# Nanobody variants against ribonuclease P protein component

The target is ribonuclease P protein component: MLAKKYRLPVQIALKKRYRSLKSSYFSVKILPGDLEYSRFGVVISKKTAKKAVDRNRLKRIVYDLVGTKKDDISVGDYIISILPPAASLSKEALKTELLKLLT

The starting nanobody, numbered sequentially along its chain, is: EVQLLESGGGEVQPGGSLRLSCAASGFTIDDADMSWYRQAPGKQREWVSVIDSGGDTFYAESVKGRFTISRDNAKNTLYLQMSSLRAEDTAVYYCAREYIDSPFFLTISWGQGTLVTVKP

Structure prediction before any mutation:
């Protein structure tokens, strides 16, 4: 579980310039942050997972991963979109693919 | 209402070229990430390319150097120029709008798809 101070207010962040990383499973927007630590927002579409419980499970996996690994990636504000192909990945594959993209 | 209409698919020989178009309505094409995905028979839909709202482009490794994504804001149209086509490029190609909506939703809208067949 990622503590609230590490949660990014996504709607405010989207008004800033960003650089992008992309794979089949994730779209990541990286913004310069004002802080000495990273913040993370995770977004997901109903097109990725129809049921809210499934969307929340996928978001939780991503938040837990970035919370554990935040000191291993560059400091910044991150918006992570979980794309439809990610819904078919196991929890382990999801984590592996996201770390590969972020590092 | 968001609508996406792909066109330009067809049959082509290996090494050939095609240009796909996606006419967009109900939004301005530069207000979101605009992507191409493809789905081969029996396989899951896979990402091909994206042009983000700022105009930066990204490609799946399998198509880098062969495909070029672009957009024409005046015509509200997304393009995919495909060259050096291979049998593995055979798929239905889908245009997608990927929009991060307020407050925290990713909204994805799909077109109906256009078939590209590369004859062996």
């Amino acid at each position: 579980m990622l503590a609230k101070k590490y949660r990014l207010p996504v709607q405010i962040a989207l008004k800033k310039r960003y650089r992008s990383l992309k794979s089949s499973y994730f779209s990541v927007k990286i913004l310069p942050g004002d802080l000495e630590y990273s913040r993370f927002g995770v977004v997901i579409s109903k097109k990725t997972a129809k049921k809210a419980v499934d969307r929340n499970r996928l978001k939780r996996i991503v938040y837990d991963l970035v919370g554990t690994k935040k000191d291993d990636i560059s400091v910044g504000d991150y918006i992570i979109s979980i794309l439809p192909p990610a819904a078919s990945l196991s929890k382990e594959a999801l984590k592996t693919e996201l770390l590969k993209l972020l590092t | 209402e968001v609508q996406l209409l792909e066109s330009g698919g067809g049959e082509v020989q290996p090494g050939g070229s095609l240009r796909l178009s996606c006419a967009a309505s109900g939004f301005t094409i530069d207000d979101a990430d605009m992507s191409w995905y493809r789905q081969a028979p029996g396989k899951q839909r896979e990402w091909v390319s994206v042009i983000d709202s700022g105009g930066d482009t990204f490609y799946a490794e399998s198509v880098k150097g062969r495909f070029t994504i672009s957009r024409d804001n005046a015509k509200n149209t997304l393009y995919l120029q495909m060259s050096s086509l291979r049998a593995e490029d055979t798929a239905v190609y889908y245009c997608a709008r990927e929009y991060i909506d307020s407050p925290f939703f990713l909204t994805i809208s799909w077109g109906q798809g256009t078939l590209v067949t590369v004859k062996p």

All structures and binding outcomes here are predictions drawn from modeled interfaces, and none has been measured.

## CDR3 and its neighbors

Design 1 applies F58Y + F104H + L106I + I108P to the starting nanobody, the first incumbent. The original residues touch the target at S20 (from F58), V10 (from F104), V43 to S45 (from L106), and S45, K47 and P84 (from I108). The calculation disfavors the combination and finds no reliable pose. Proline lacks an amide hydrogen and might break the backbone hydrogen bond to target K47, though no mutation is isolated.

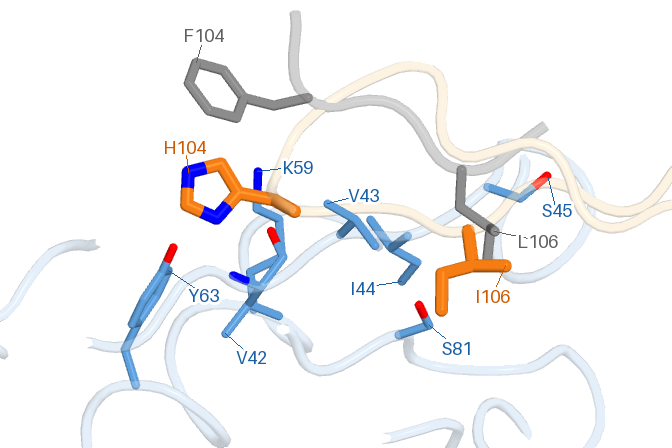
L106I and F104H are overlaid on the earlier pose near target V43, I44 and S45, with old side chains gray, new ones orange and target residues blue. These views use one predicted model apiece and draw its polar contacts as dashes; a bond that most other predictions lack is treated as absent in the text.

Design 2 makes S35M in CDR1, where serine grazes target K22. The result is a predicted loss. No dependable pose emerges, perhaps because methionine is too long for the space.

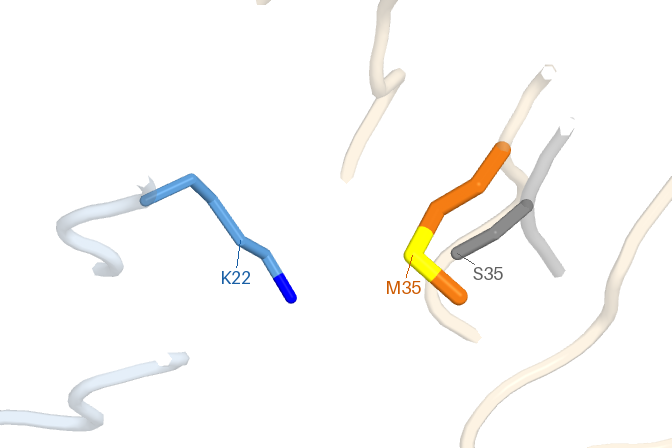
S35M is shown beside target K22.

Design 3 carries I100L, altering a CDR3 residue that rests against target L14, K29 and V43. It is predicted to diminish binding. The pose is uncertain, but since the two side chains are isomers, shape probably matters here.

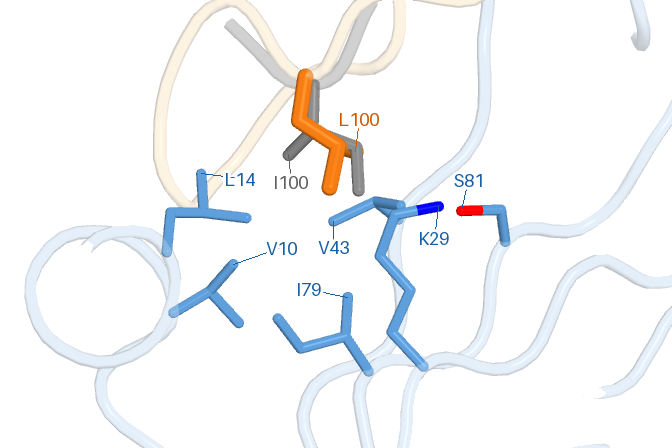
I100L is shown with target L14, K29 and V43.

Design 4 combines D30S + P103D + F104L + F105D. Binder D30 has no steady partner, F104 contacts target V10, P103 brushes V10 and Q11, and F105 brushes V43 and I44. The set is predicted to destabilize the complex. No clear pose results, and placing two carboxylates near nonpolar surface may be costly.

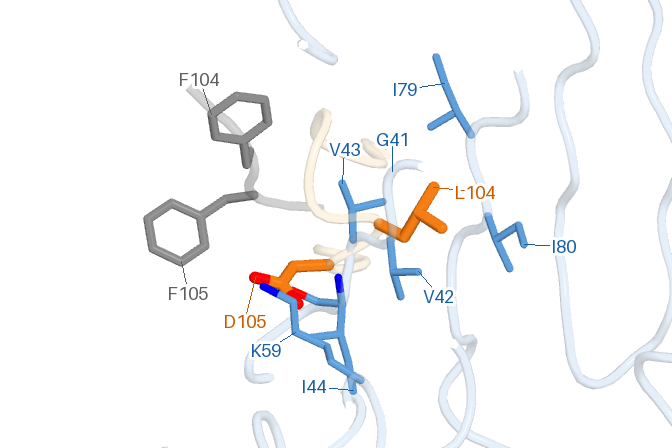
F104L and F105D are overlaid on the earlier pose near target V43 and I79.

Design 5 introduces I29F + Y99W + P103D + I108T. Binder I29 and Y99 lack steady contacts, P103 skims target V10 and Q11, and I108 lies against S45, K47 and P84. The mutations are predicted to be damaging, so the start remains the incumbent. Without a reliable pose, added polarity at 103 and 108 is only one possible cause.

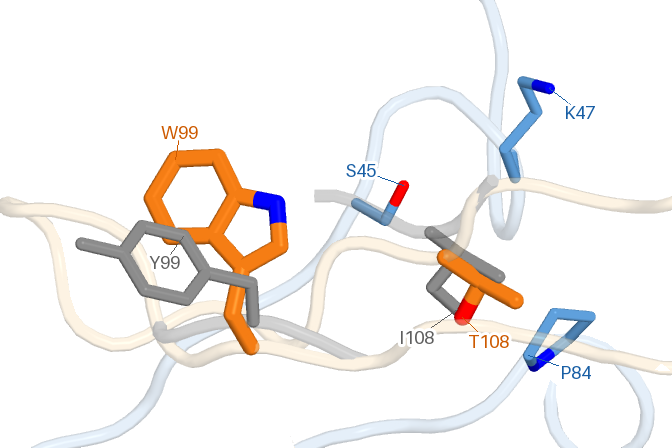
I108T and Y99W are overlaid on the earlier pose with target S45, K47 and P84.

## The surfaces around target S20 and V43

Design 6 makes D52L + F58H + I100V + F104L. Binder D52 contacts target Y18 and hydrogen-bonds to S20, F58 rests on S20, I100 meets L14, K29 and V43, and F104 meets V10. The calculation favors this design, which becomes the incumbent. H58 now hydrogen-bonds to target S20 and leans on K22, while L104 reaches V43 and I79. These contacts may outweigh those given up by L52, which only grazes the target, and V100, which keeps just L14.

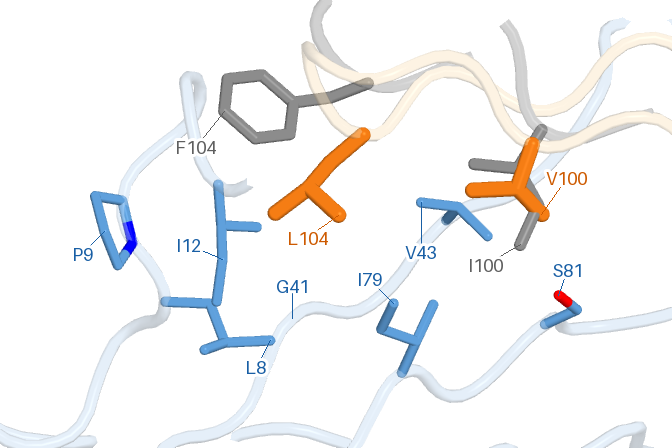
I100V and F104L are shown with target I12, V43 and I79.

Design 7 reverses one mutation with H58F, replacing the histidine that contacts target S20 and K22. A large loss is predicted, with no trustworthy pose. Phenylalanine offers a ring without polar atoms, suggesting that the hydrogen bond to S20 matters.

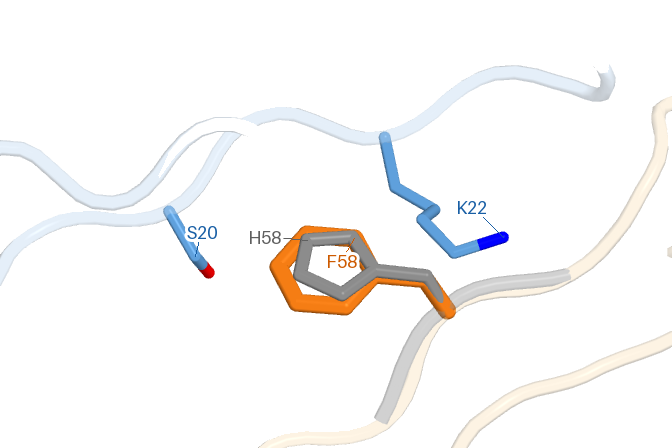
H58F is overlaid on the earlier pose beside target S20 and K22.

In design 8, I108V shortens a side chain lying against target S45, K47 and P84. It is strongly disfavored by the calculation. The pose is unresolved, but isoleucine's extra carbon probably helps fill this site.

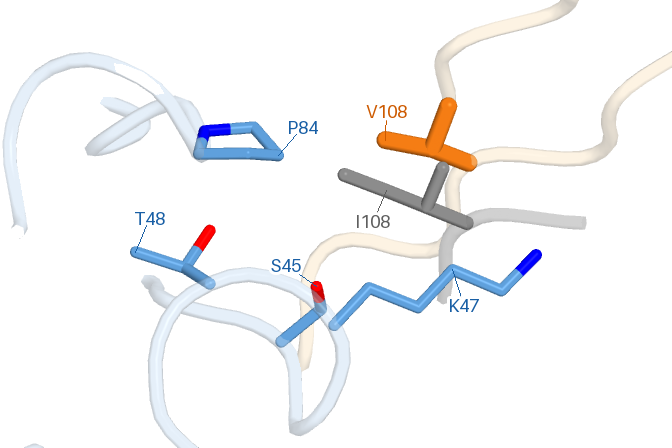
I108V is shown with target S45, K47 and P84.

Design 9 carries L52D + S53A + S102D + L104F. Binder L52 grazes target Y18 and S20, S53 hydrogen-bonds to Y18, S102 skims V10 and Q11, and L104 contacts V43 and I79. Binding is predicted to diminish. New hydrogen bonds link D52 and H58 to target S20, and D102 to Q11. They apparently cannot offset the losses: A53 forfeits the Y18 bond, F104 shifts to V10, and binder Y37 leaves target P85.

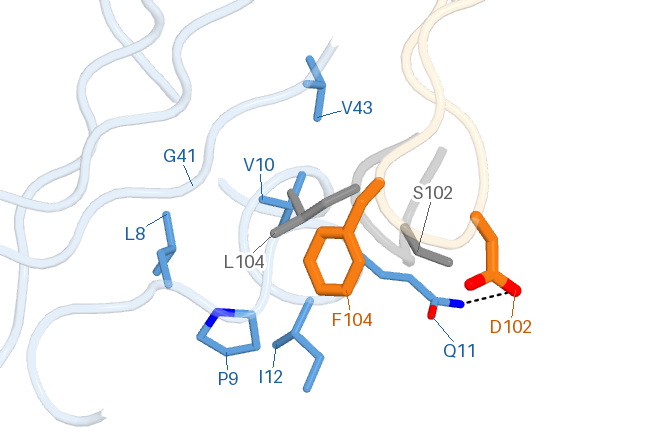
L104F and S102D are shown with target V10, Q11 and V43.

Design 10 makes P103D alone, at a proline that only brushes target V10. It is predicted to be very damaging and yields no dependable pose. So light a contact does not explain this, but proline may hold CDR3 in shape.

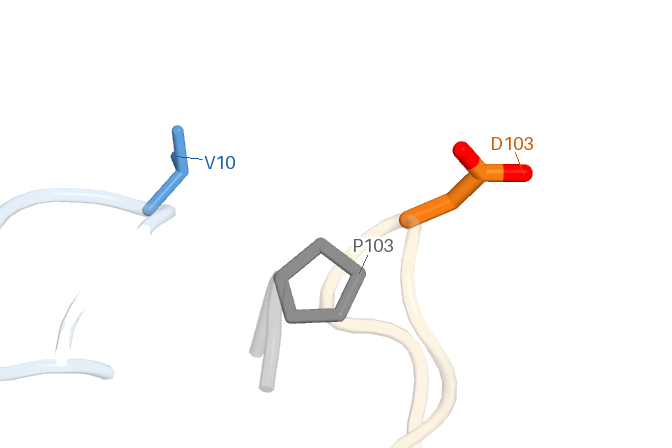
P103D is overlaid on the earlier pose beside target V10.

Design 11 introduces V50Q where valine presses against target K22. The mutation is predicted to destabilize the complex severely. No pose is secure, but a longer, polar side chain may fit poorly against the lysine's hydrocarbon stem.

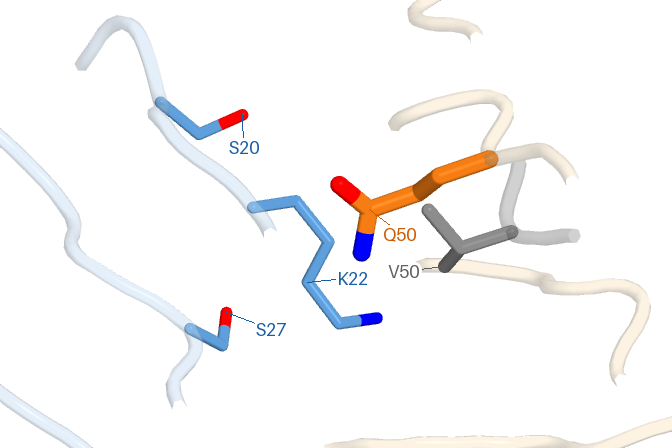
V50Q is shown with target S20, K22 and S27.

Design 12 combines L52W + E98R + S102M + L106I. Binder L106 lies along target V43 to S45, while the others make glancing contacts, E98 with K22 and L83. The outcome is a large predicted loss without a clear pose. Repulsion between R98 and target K22 is plausible, as is crowding from the other mutations.

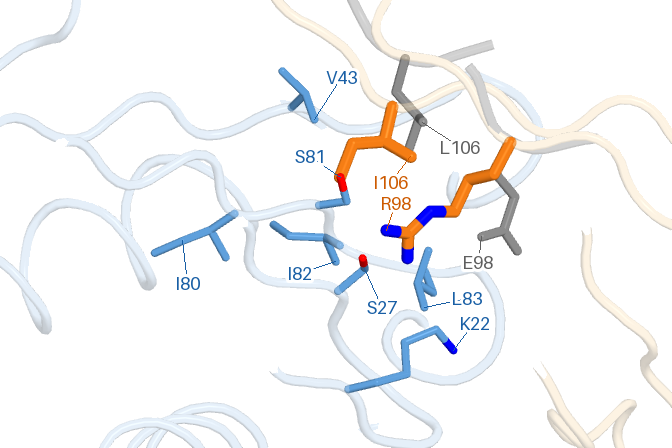
L106I and E98R are overlaid on the earlier pose near target K22, V43 and L83.

In design 13, S53A replaces a serine that hydrogen-bonds to target Y18. The calculation strongly disfavors it. Although the pose is uncertain, alanine differs only by the missing hydroxyl, which points to that bond as important.

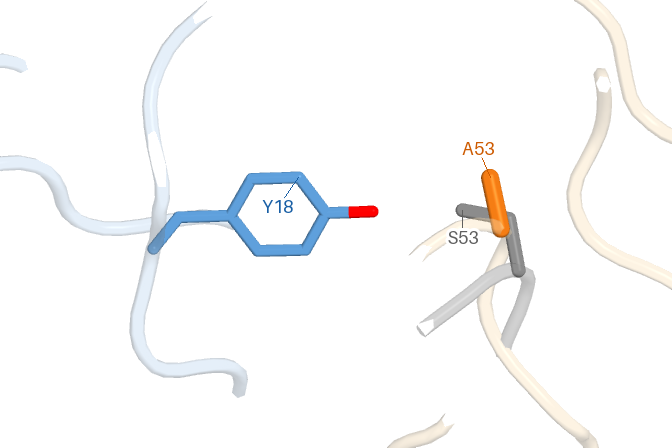
S53A is shown beside target Y18.

Design 14 makes V100I, restoring the starting residue where valine touches target L14. It is predicted to boost binding and becomes the incumbent. Isoleucine reaches V43 as well as L14, probably filling the nonpolar space between them. Design 6 therefore seems to have advanced despite its valine.

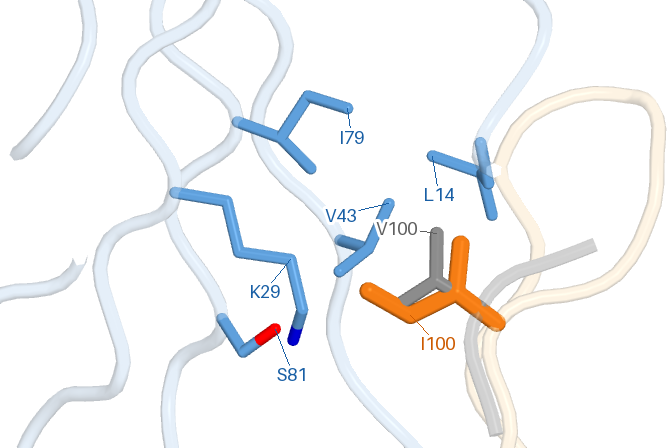
V100I is shown with target L14, K29 and V43.

## The rim near target K29, V10 and Y18

Design 15 carries D33E + H58L + L104F + I108V. Binder D33 forms a salt bridge with target K29, H58 engages S20 and K22, L104 meets V43 and I79, and I108 meets S45, K47 and P84. A loss is predicted. E33 keeps the salt bridge, but L58 lacks the S20 hydrogen bond, F104 only grazes V43, and V108 retains just P84 and the backbone bond to K47. New hydrogen bonds from binder Y37 and W47 apparently do not compensate.

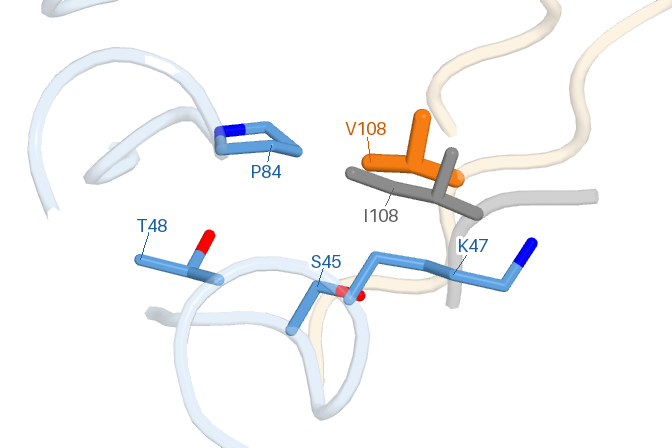
I108V is shown among target S45, K47, T48 and P84.

Design 16 makes P103G, where proline now rests on target V10. It is predicted to diminish binding sharply, and no reliable pose is found. Like aspartate, glycine gives up both the nonpolar ring and its restraint on the backbone, either of which could matter.

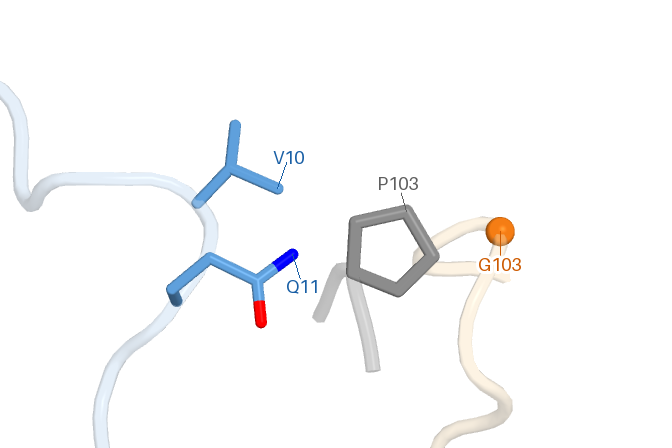
P103G is overlaid on the earlier pose near target V10 and Q11.

Design 17 makes G54N, where glycine lightly touches target Y18. It is predicted to stabilize the complex greatly and becomes the incumbent. N54 lies against Y18 and hydrogen-bonds to it through both backbone and side chain. Binder S53 adds a backbone bond to Y18 and D56 bonds to target S20, although binder Q44 loses its bond to S88. The amide likely anchors a wider polar network across CDR2.

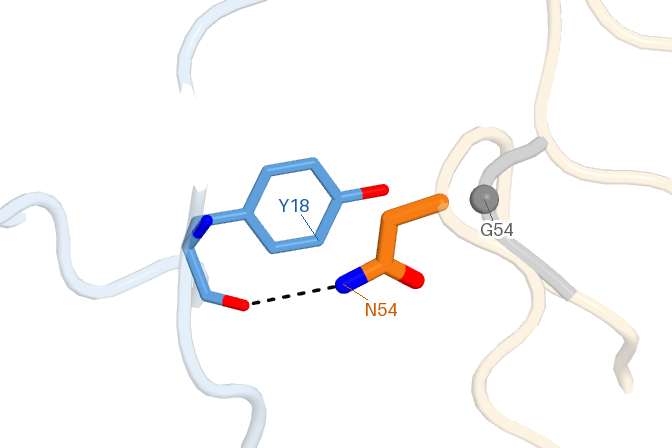
G54N is shown beside target Y18.

Design 18 combines S53K + Y99F + I100G + L104V. Binder S53 bonds to target Y18, Y99 has no steady partner, I100 contacts V43, and L104 contacts V10 and V43. The set is predicted to be highly damaging. With no secure pose, the missing serine hydroxyl and reduced nonpolar bulk are both candidate causes.

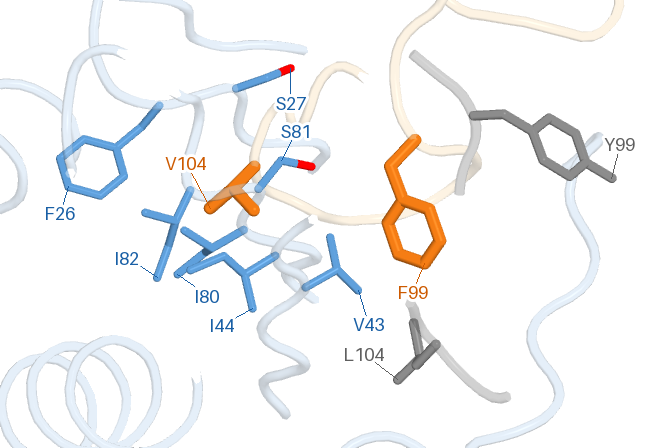
L104V and Y99F are overlaid on the earlier pose with target V43, I44 and S81.

Design 19 introduces L52D + H58F + P103D + F105D. Binder L52 rests on target Y18, H58 engages S20 and K22, P103 contacts V10, and F105 skims V43. The calculation strongly disfavors the combination. D52 bonds to target S20, binder E98 pairs with K22, and Q44 regains S88. However, positions 56 and 58 lose their S20 bonds, N54 loses a backbone bond to Y18, and D103 and D105 make little or no contact. Both CDR2 and CDR3 probably fit less well.

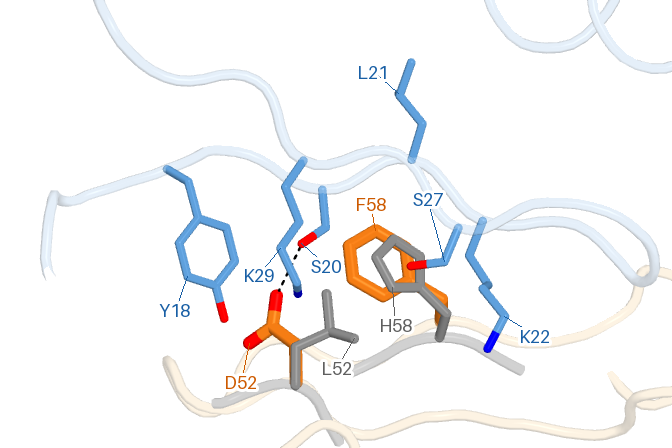
H58F and L52D are shown with target Y18, S20 and K22.

## The whole interface

Design 17 ranks best overall. It differs from the start by D52L + G54N + F58H + F104L, with a large predicted gain and a confidently modeled interface.

Its sequence is: EVQLLESGGGEVQPGGSLRLSCAASGFTIDDADMSWYRQAPGKQREWVSVILSNGDTHYAESVKGRFTISRDNAKNTLYLQMSSLRAEDTAVYYCAREYIDSPLFLTISWGQGTLVTVKP

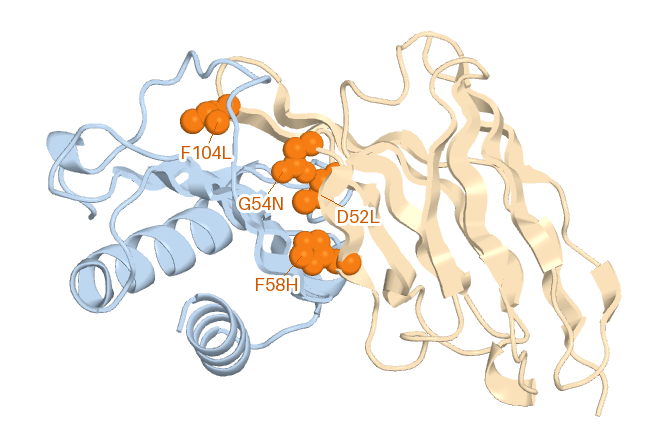
The final complex shows the target in pale blue, the binder in pale orange, and side chains that differ from the start as orange spheres.

The predictions favor a binder that meets target Y18 and S20 with hydrogen-bonding side chains, especially S53, N54 and H58, and meets target K22 with the compact, nonpolar V50. In CDR3 they favor aliphatic residues of particular shapes: I100 and L104 around target V43, I108 against K47 and P84, and proline at 103. The evidence for L104 comes only from combined mutations. Binder L106 along target V43 to S45, the salt bridge from D33 to target K29, and the framework aromatics Y37, W47 and W110 also support the modeled interface, though none is tested alone.

The predictions disfavor removing the polar groups at binder positions 53 and 58, shortening 100 or 108, moving the branch at 100, replacing P103, and placing methionine at 35 or glutamine at 50. Extra hydrogen bonds elsewhere are not predicted to rescue designs that give up these central contacts.